Interviewer: The target is a heavy-metal-associated domain-containing protein from Azonexus: MHRQLFKVGGLNDIHRMQMLTSAIQDLPSVTHIDISLESSEVDVEHGNFVSPEEILQAIVDAGFDAEYTAH

The starting antibody Fv, numbered sequentially along each chain, is: VH: QVQLQQPGAELVKPGTSMKLSCKASGYSFTFSRMHWVKQRPGQGLEWIGMIYTRRDDTKYNENFKSKATLTVDKSSSTAYMQFSSLTSEDSAVYYCVRVIYSRARFGGGGIYWGQGTTLTVSS VL: DIVLTQSPASLAVSLGQRATISCRASESVTKGYVVKMHWYQQKPGQPPKLLIFRGSILESGIPVRFSGSGSRTDFTLTINPVEADDVATYYCHQDKSLSWTFGSGTKLEIK

Backbone model:
């Protein structure tokens, strides 16, 4: 299992949070998503059949600013 | 426009090996999972397996593990399914299929099918 | 594997009437709010044609008389009104798992 943390702009209400969650959950091999509104961060746990680059693209395509981040 | 190009028909003899091709265009190849599906004449749809084109990782239907090998050529954006030792039971239409998850550029995601290759295994 | 049980196996419907096709999954094919169930139409000699994406999203170019509904395990494809061009076999498909499965098909005929 792999984990990738993203800093996500535009994450400011429950509808936006649900949109983001759905965009990431639609991808294959995503096993867990943890969203912090306070820190504007999304922690994604995933397997080998999806990549962080694909997850980042899905976040951006859903209408959010996003970048990789570390702890 | 997302397209998957497959040859229309192949005629082969039993006991040979054969490689079917599926050329992708209109969307990024390196972020995709290419699936393969079998349909015998007048029958339903059977999933064979898939290959993650970024890392060449595969997952197979157990019934096809000893029959089919999935590969990709990233430089030509082409996925391949190679058969071991063909029999008449392998006569079918074979589809390559991909899912597009990103919606911004196409107004929504989708599932895209090749036109299928009709494989006839005949002595 | 997620088993998809499709019913009926065949269906005869008069022109202008409603056709209803059922697909039941052996476990949920919904991931959060995302439905991972799809519907196809297939005519002889052609690949399956996507009608309904993610349970209810009508694919571009598909007439509005096709609709999909359901969630989790129970899904319905509705054709209303049925037209002559709708003679085909219909399949459900789940991609919640990397190991895809399909329903066994429903043949629609005009009576």
């Amino acid at each position: 299992m792999h984990r990738q943390l993203f800093k996500v702009g535009g994450l400011n209400d429950i509808h936006r949070m649900q949109m983001l969650t759905s965009a990431i959950q639609d991808l294959p091999s995503v096993t867990h998503i943890d969203i912090s509104l306070e820190s504007s961060e999304v922690d994604v746990e995933h397997g080998n059949f999806v990549s962080p680059e694909e997850i980042l693209q899905a976040i951006v395509d859903a209408g959010f600013d996003a970048e990789y981040t570390a702890h | 426009q997302v397209q998957l190009q497959q040859p229309g028909a192949e005629l082969v003899k039993p006991g040979t090996s054969m490689k079917l091709s599926c050329k992708a265009s209109g969307y990024s190849f390196t972020f995709s999972r290419m699936h393969w599906v079998k349909q015998r004449p007048g029958q339903g749809l059977e999933w064979i397996g898939m290959i993650y084109t970024r890392r060449d990782d595969t997952k197979y239907n157990e019934n096809f593990k000893s029959k089919a090998t999935l590969t990709v050529d990233k430089s030509s954006s082409t996925a391949y399914m190679q058969f071991s030792s063909l029999t008449s039971e392998d006569s079918a239409v074979y589809y390559c299929v991909r899912v597009i998850y990103s919606r911004a550029r196409f107004g929504g995601g989708g599932i895209y099918w090749g036109q299928g290759t009709t494989l006839t295994v005949s002595s | 594997d997620i088993v998809l049980t499709q019913s009926p196996a065949s269906l005869a419907v008069s022109l202008g009437q409603r056709a209803t096709i059922s697909c039941r999954a052996s476990e949920s094919v919904t991931k959060g709010y995302v439905v991972k169930m799809h519907w196809y139409q297939q005519k002889p000699g052609q690949p399956p044609k996507l009608l309904i994406f993610r349970g209810s999203i009508l694919e571009s170019g598909i007439p509005v008389r096709f609709s999909g509904s359901g969630s989790r395990t129970d899904f319905t494809l509705t054709i209303n009104p049925v037209e002559a061009d709708d003679v085909a076999t219909y399949y459900c498909h789940q991609d919640k798992s990397l190991s895809w499965t399909f329903g066994s098909g429903t043949k629609l005929e005009i009576k």

Where do they meet?

Designer: Structures and binding changes alike are computed here, not measured in a lab. VL lies along the target's helix from Q18 to D26 and the following loop, which holds P28. VH covers that proline, the loop from N48 to S51, and a helix bearing acidic E53, E54 and D61.

Interviewer: Does VH D57N + VL D95H sacrifice binding strength?

Designer: Yes, the predicted loss is large. VH D57 rests against target F49, while VL D95 has no steady target contact. The variant has no reliable pose, so neither mutation can be singled out.

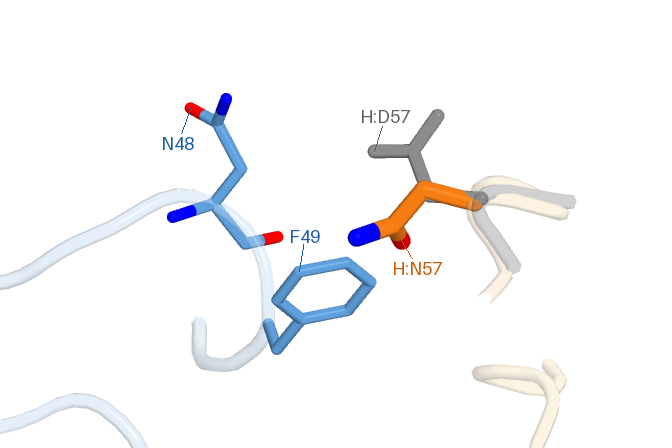
VH D57N on the template's pose near target N48 and F49, with the old side chain gray, the new one orange and the target blue. Here and below, any dashes link polar atoms that lie close in one sampled model; the text goes by what most predictions agree on, which may be fewer bonds.

Interviewer: How does VH T58L + VH Y101W compare with the template, our best design so far?

Designer: It falls far short in predicted affinity. VH T58 only grazes target F49, but VH Y101 lies against target D26, L27 and P28. Either larger side chain might crowd the fit, though the pose is too uncertain to tell.

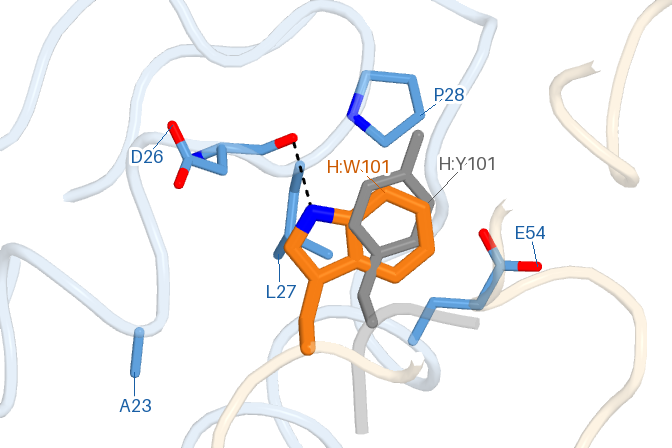
VH Y101W near target D26, L27 and P28.

Interviewer: Would VH R54S + VL Y33V compromise the hold on the target?

Designer: Yes, severely, according to the prediction. VH R54 forms a salt bridge with target E53, and VL Y33 leans on target Q18. Both replacements are shorter and may lose that reach, but no dependable pose shows which matters.

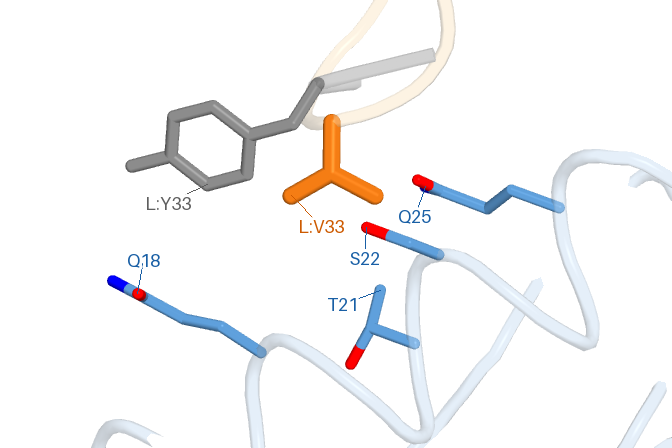
VL Y33V on the template's pose near target Q18, T21, S22 and Q25.

Interviewer: VH M50Y + VH Y52N would impair recognition. True?

Designer: True, predicted recognition suffers greatly, and the binding mode becomes unclear. Both original residues touch target F49, and VH Y52 also meets target V50 and hydrogen-bonds to S51. Adding a ring at one position while removing it at the other plausibly spoils the fit around this loop.

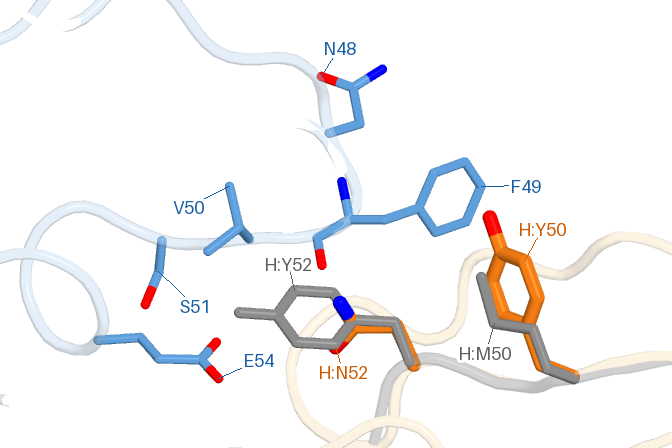
VH M50Y + VH Y52N on the template's pose near target F49, V50 and S51.

Interviewer: Is VH R33L + VH Y101R going to bind worse?

Designer: Yes, it is predicted to be weaker. Leucine at VH 33 keeps contact with target P28 but loses arginine's salt bridge to E54 and hydrogen bond to the F49 backbone. Arginine at VH 101 pairs with target D26 and still touches L27, but leaves P28. The new charge pair, even with added contacts from VH Y52 and VL Y33, apparently cannot repay those losses.

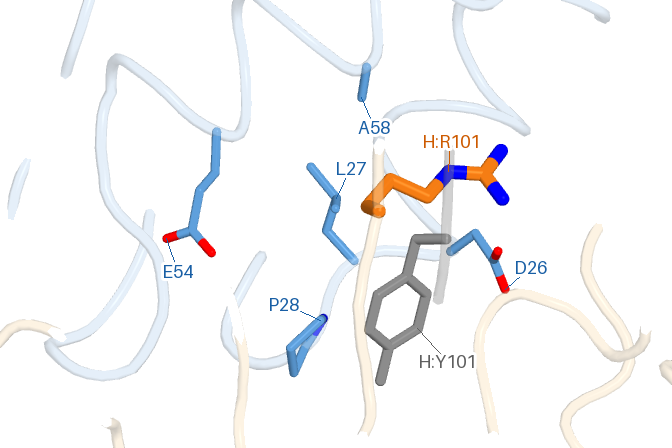
VH Y101R near target D26, L27 and P28.

Interviewer: Summarise the binding consequence of VH D57F + VL K36F.

Designer: Much reduced predicted binding, with no trustworthy pose. VL K36 binds target D26 through both a salt bridge and a backbone hydrogen bond, and phenylalanine's side chain can supply neither. That is a plausible cause, although the new ring at VH 57, beside target F49, could also contribute.

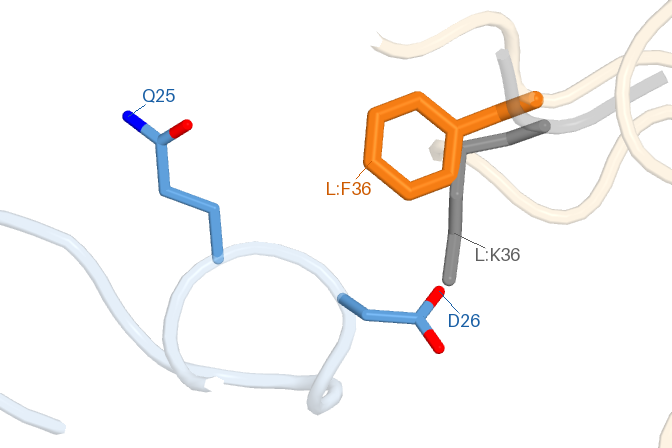
VL K36F on the template's pose near target Q25 and D26.

Interviewer: Does VH R54H + VH D57N cost binding strength?

Designer: No, predicted strength improves, and this becomes the template. VH H54 gives up the salt bridge and merely brushes target S51 and E53, while VH N57 stays against F49. VH Y52 gains contact with target E54, VH K59 with F49 and VL Y33 with T21, though VL R54 loses some contact with D26.

Removing aspartate's charge may suit this acidic target, but the two mutations share the credit. The E53 salt bridge is evidently dispensable here, and VH D57N's earlier setback probably depended on its partner mutation.

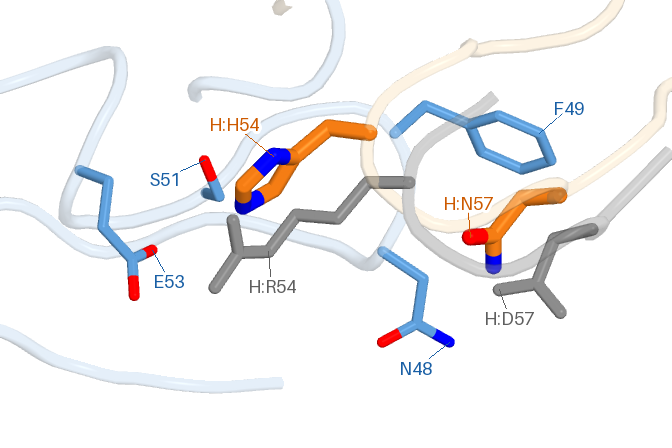
VH R54H + VH D57N near target N48, F49, S51 and E53.

Interviewer: How does VH T58P compare with the template in affinity?

Designer: It is predicted to fall well below it, with no settled pose. The threonine hardly reaches target F49, so lost contact explains little. Proline restricts the backbone and removes an amide hydrogen, which may distort CDR-H2.

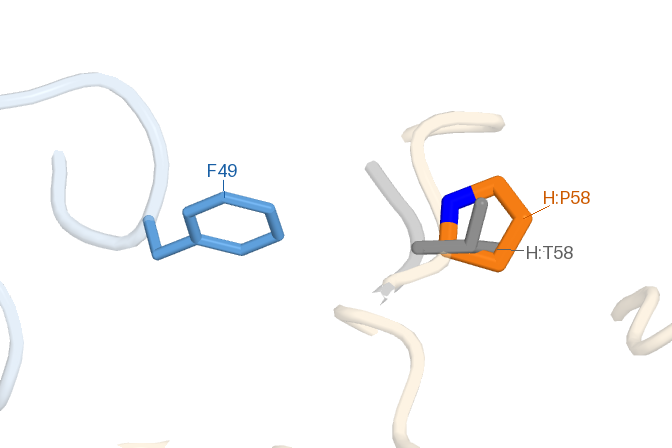
VH T58P on the template's pose near target F49.

Interviewer: Would VH F31R + VH R33Q loosen the binder's grip?

Designer: Yes, the modelled grip weakens sharply and the placement is unreliable. The variant removes VH F31's ring from against target E53 and E54, along with VH R33's salt bridge to E54. Offering those glutamates an arginine from another position apparently does not compensate.

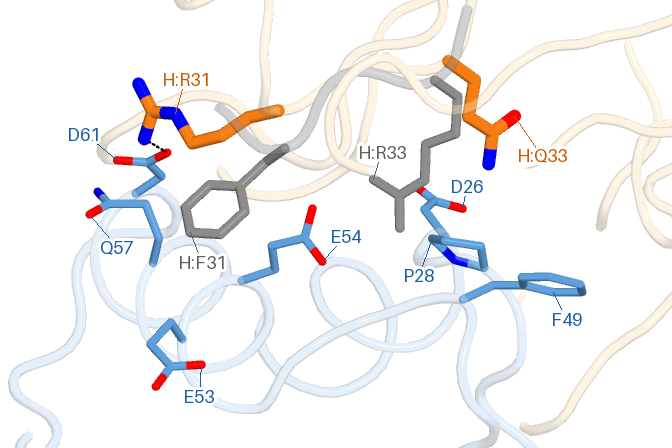
VH F31R + VH R33Q near target P28, F49, E53 and E54.

Interviewer: VH V99A would impair recognition. True?

Designer: Not true, predicted recognition stays about level. Neither valine nor alanine makes steady target contact at this CDR-H3 position. The template keeps its valine.

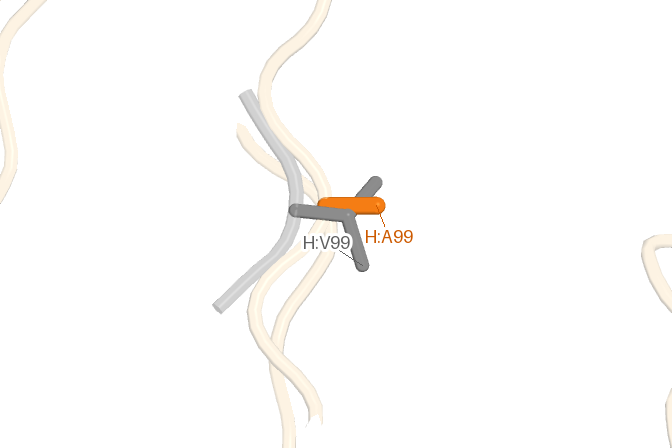
VH V99A, with no target residue close enough to be drawn.

Interviewer: Will VH Y52S bind the target worse?

Designer: Yes, far worse in the prediction. The tyrosine lies against target F49, V50 and E54 and hydrogen-bonds to S51 and E54, whereas serine only skims N48 and F49. VH H54 gains contact with target S51, and VL Y33 loses Q18. Serine keeps a hydroxyl, so the ring's surface and reach seem to be what count.

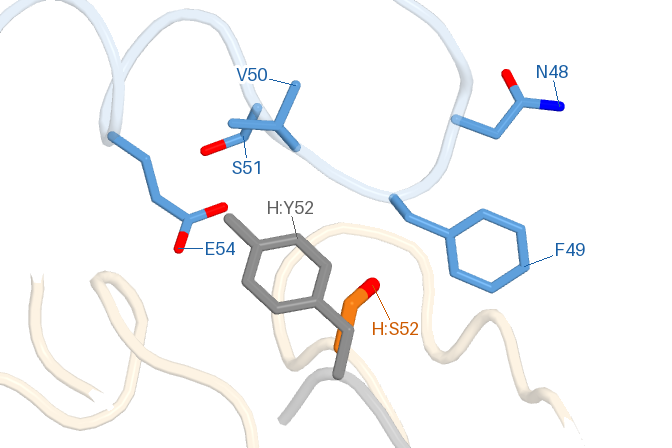
VH Y52S near target F49, V50, S51 and E54.

Interviewer: What is the binding consequence of VH R33K?

Designer: A large predicted reduction, with no credible pose. Arginine touches target P28 while bonding to both the F49 backbone and E54. Lysine keeps the charge but lacks the broad, flat end that may let arginine serve these partners together.

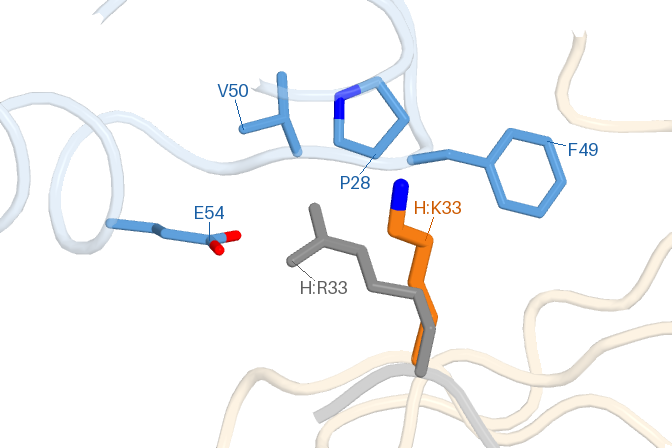
VH R33K on the template's pose near target P28, F49 and E54.

Interviewer: Does VH Y101V + VL K31W give up binding strength?

Designer: Yes, a great deal of predicted strength, and the pose is unresolved. VL K31 hydrogen-bonds to the backbone of target Q25, L27 and V30, an arrangement tryptophan is unlikely to reproduce. Valine also offers target D26, L27 and P28 less surface than VH Y101 does. Either change could be responsible.

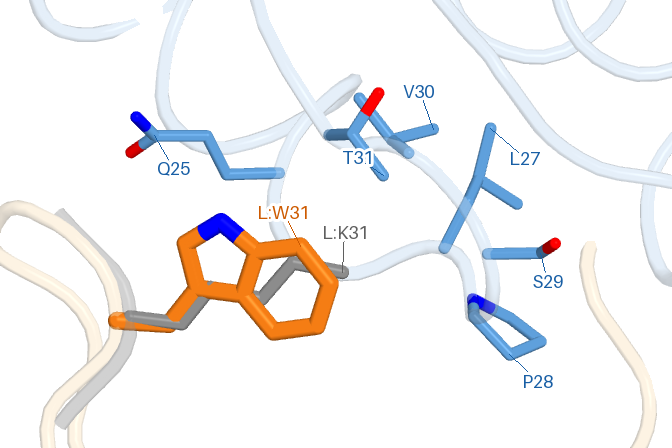
VL K31W on the template's pose near target Q25, L27 and V30.

Interviewer: How does VH R33Y + VH V99A measure up?

Designer: It outperforms the template in predicted affinity and replaces it. VH Y33 packs against target P28, F49 and E54, keeps the hydrogen bond to the F49 backbone, and exchanges the E54 salt bridge for a hydrogen bond. VL L98 gains contact with target P28, while VH K59 leaves F49.

VH A99 still has no steady contact and made little difference alone, so tyrosine probably drives the gain. This position seems to need a flat, hydrogen-bonding side chain more than a charge, which also fits the variants with leucine, glutamine and lysine.

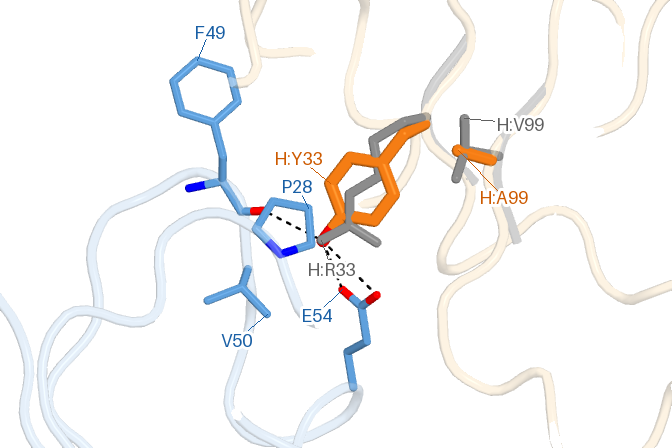
VH R33Y + VH V99A, with target P28, F49, V50 and E54.

Interviewer: Would VH Y27H compromise the hold?

Designer: Unlikely. The hold is predicted to tighten, so this becomes the template. The tyrosine scarcely meets target D61, and histidine has no steady target contact. VH S102 gains contact with target Q57, perhaps through a loop adjustment, but the contacts do not really explain the gain.

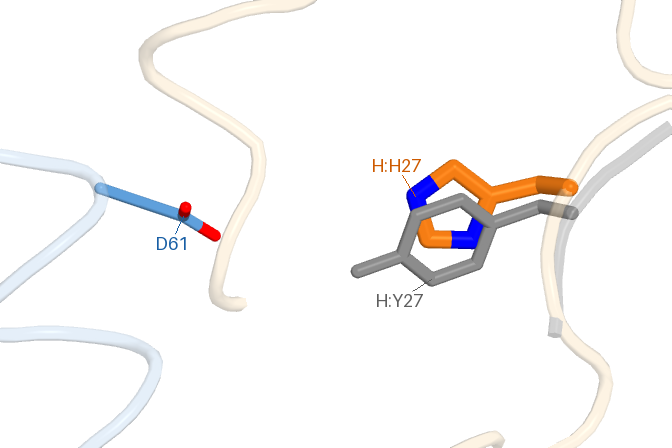
VH Y27H near target D61.

Interviewer: Which design comes out best overall?

Designer: The one carrying VH Y27H + R33Y + R54H + D57N + V99A, with VL unchanged. It has a confident modelled interface and is predicted to bind far better than the start. Its sequence is: VH: QVQLQQPGAELVKPGTSMKLSCKASGHSFTFSYMHWVKQRPGQGLEWIGMIYTHRDNTKYNENFKSKATLTVDKSSSTAYMQFSSLTSEDSAVYYCVRAIYSRARFGGGGIYWGQGTTLTVSS VL: DIVLTQSPASLAVSLGQRATISCRASESVTKGYVVKMHWYQQKPGQPPKLLIFRGSILESGIPVRFSGSGSRTDFTLTINPVEADDVATYYCHQDKSLSWTFGSGTKLEIK

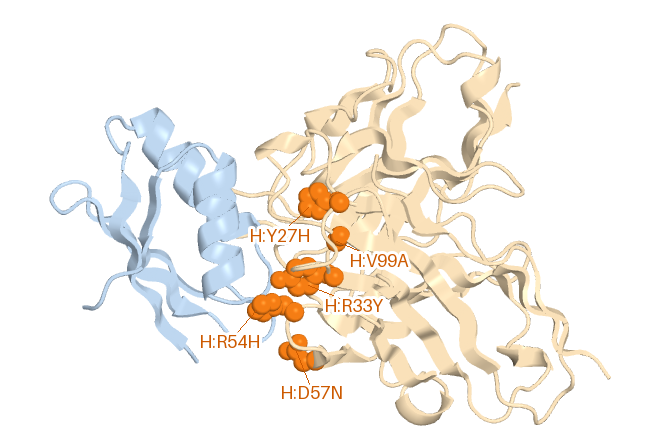
The final complex, with the target pale blue, the binder pale orange and side chains that differ from the start as orange spheres.

Interviewer: What does this target want from a binder?

Designer: The predictions favor tyrosines at VH 33 and 52, combining packing with hydrogen bonds around target F49 and E54. This is the firmest evidence. They also favor the pairing of histidine at VH 54 with neutral asparagine at VH 57, and histidine at VH 27.

The best model keeps VH F31 against target E53 and E54, VH M50 against F49, and VH Y101 across D26 to P28. VL K31 bonds to the target loop's backbone, VL K36 and R54 pair with target D26, and VH R105 pairs with D61. None of these is tested alone, so their individual importance is less certain.

The predictions argue against a small residue at VH 52, lysine at VH 33 and proline at VH 58, and more tentatively against aromatic replacements for VL K31 and K36. Although the site is acidic, they favor a close fit with well-placed hydrogen bonds over positive charge alone.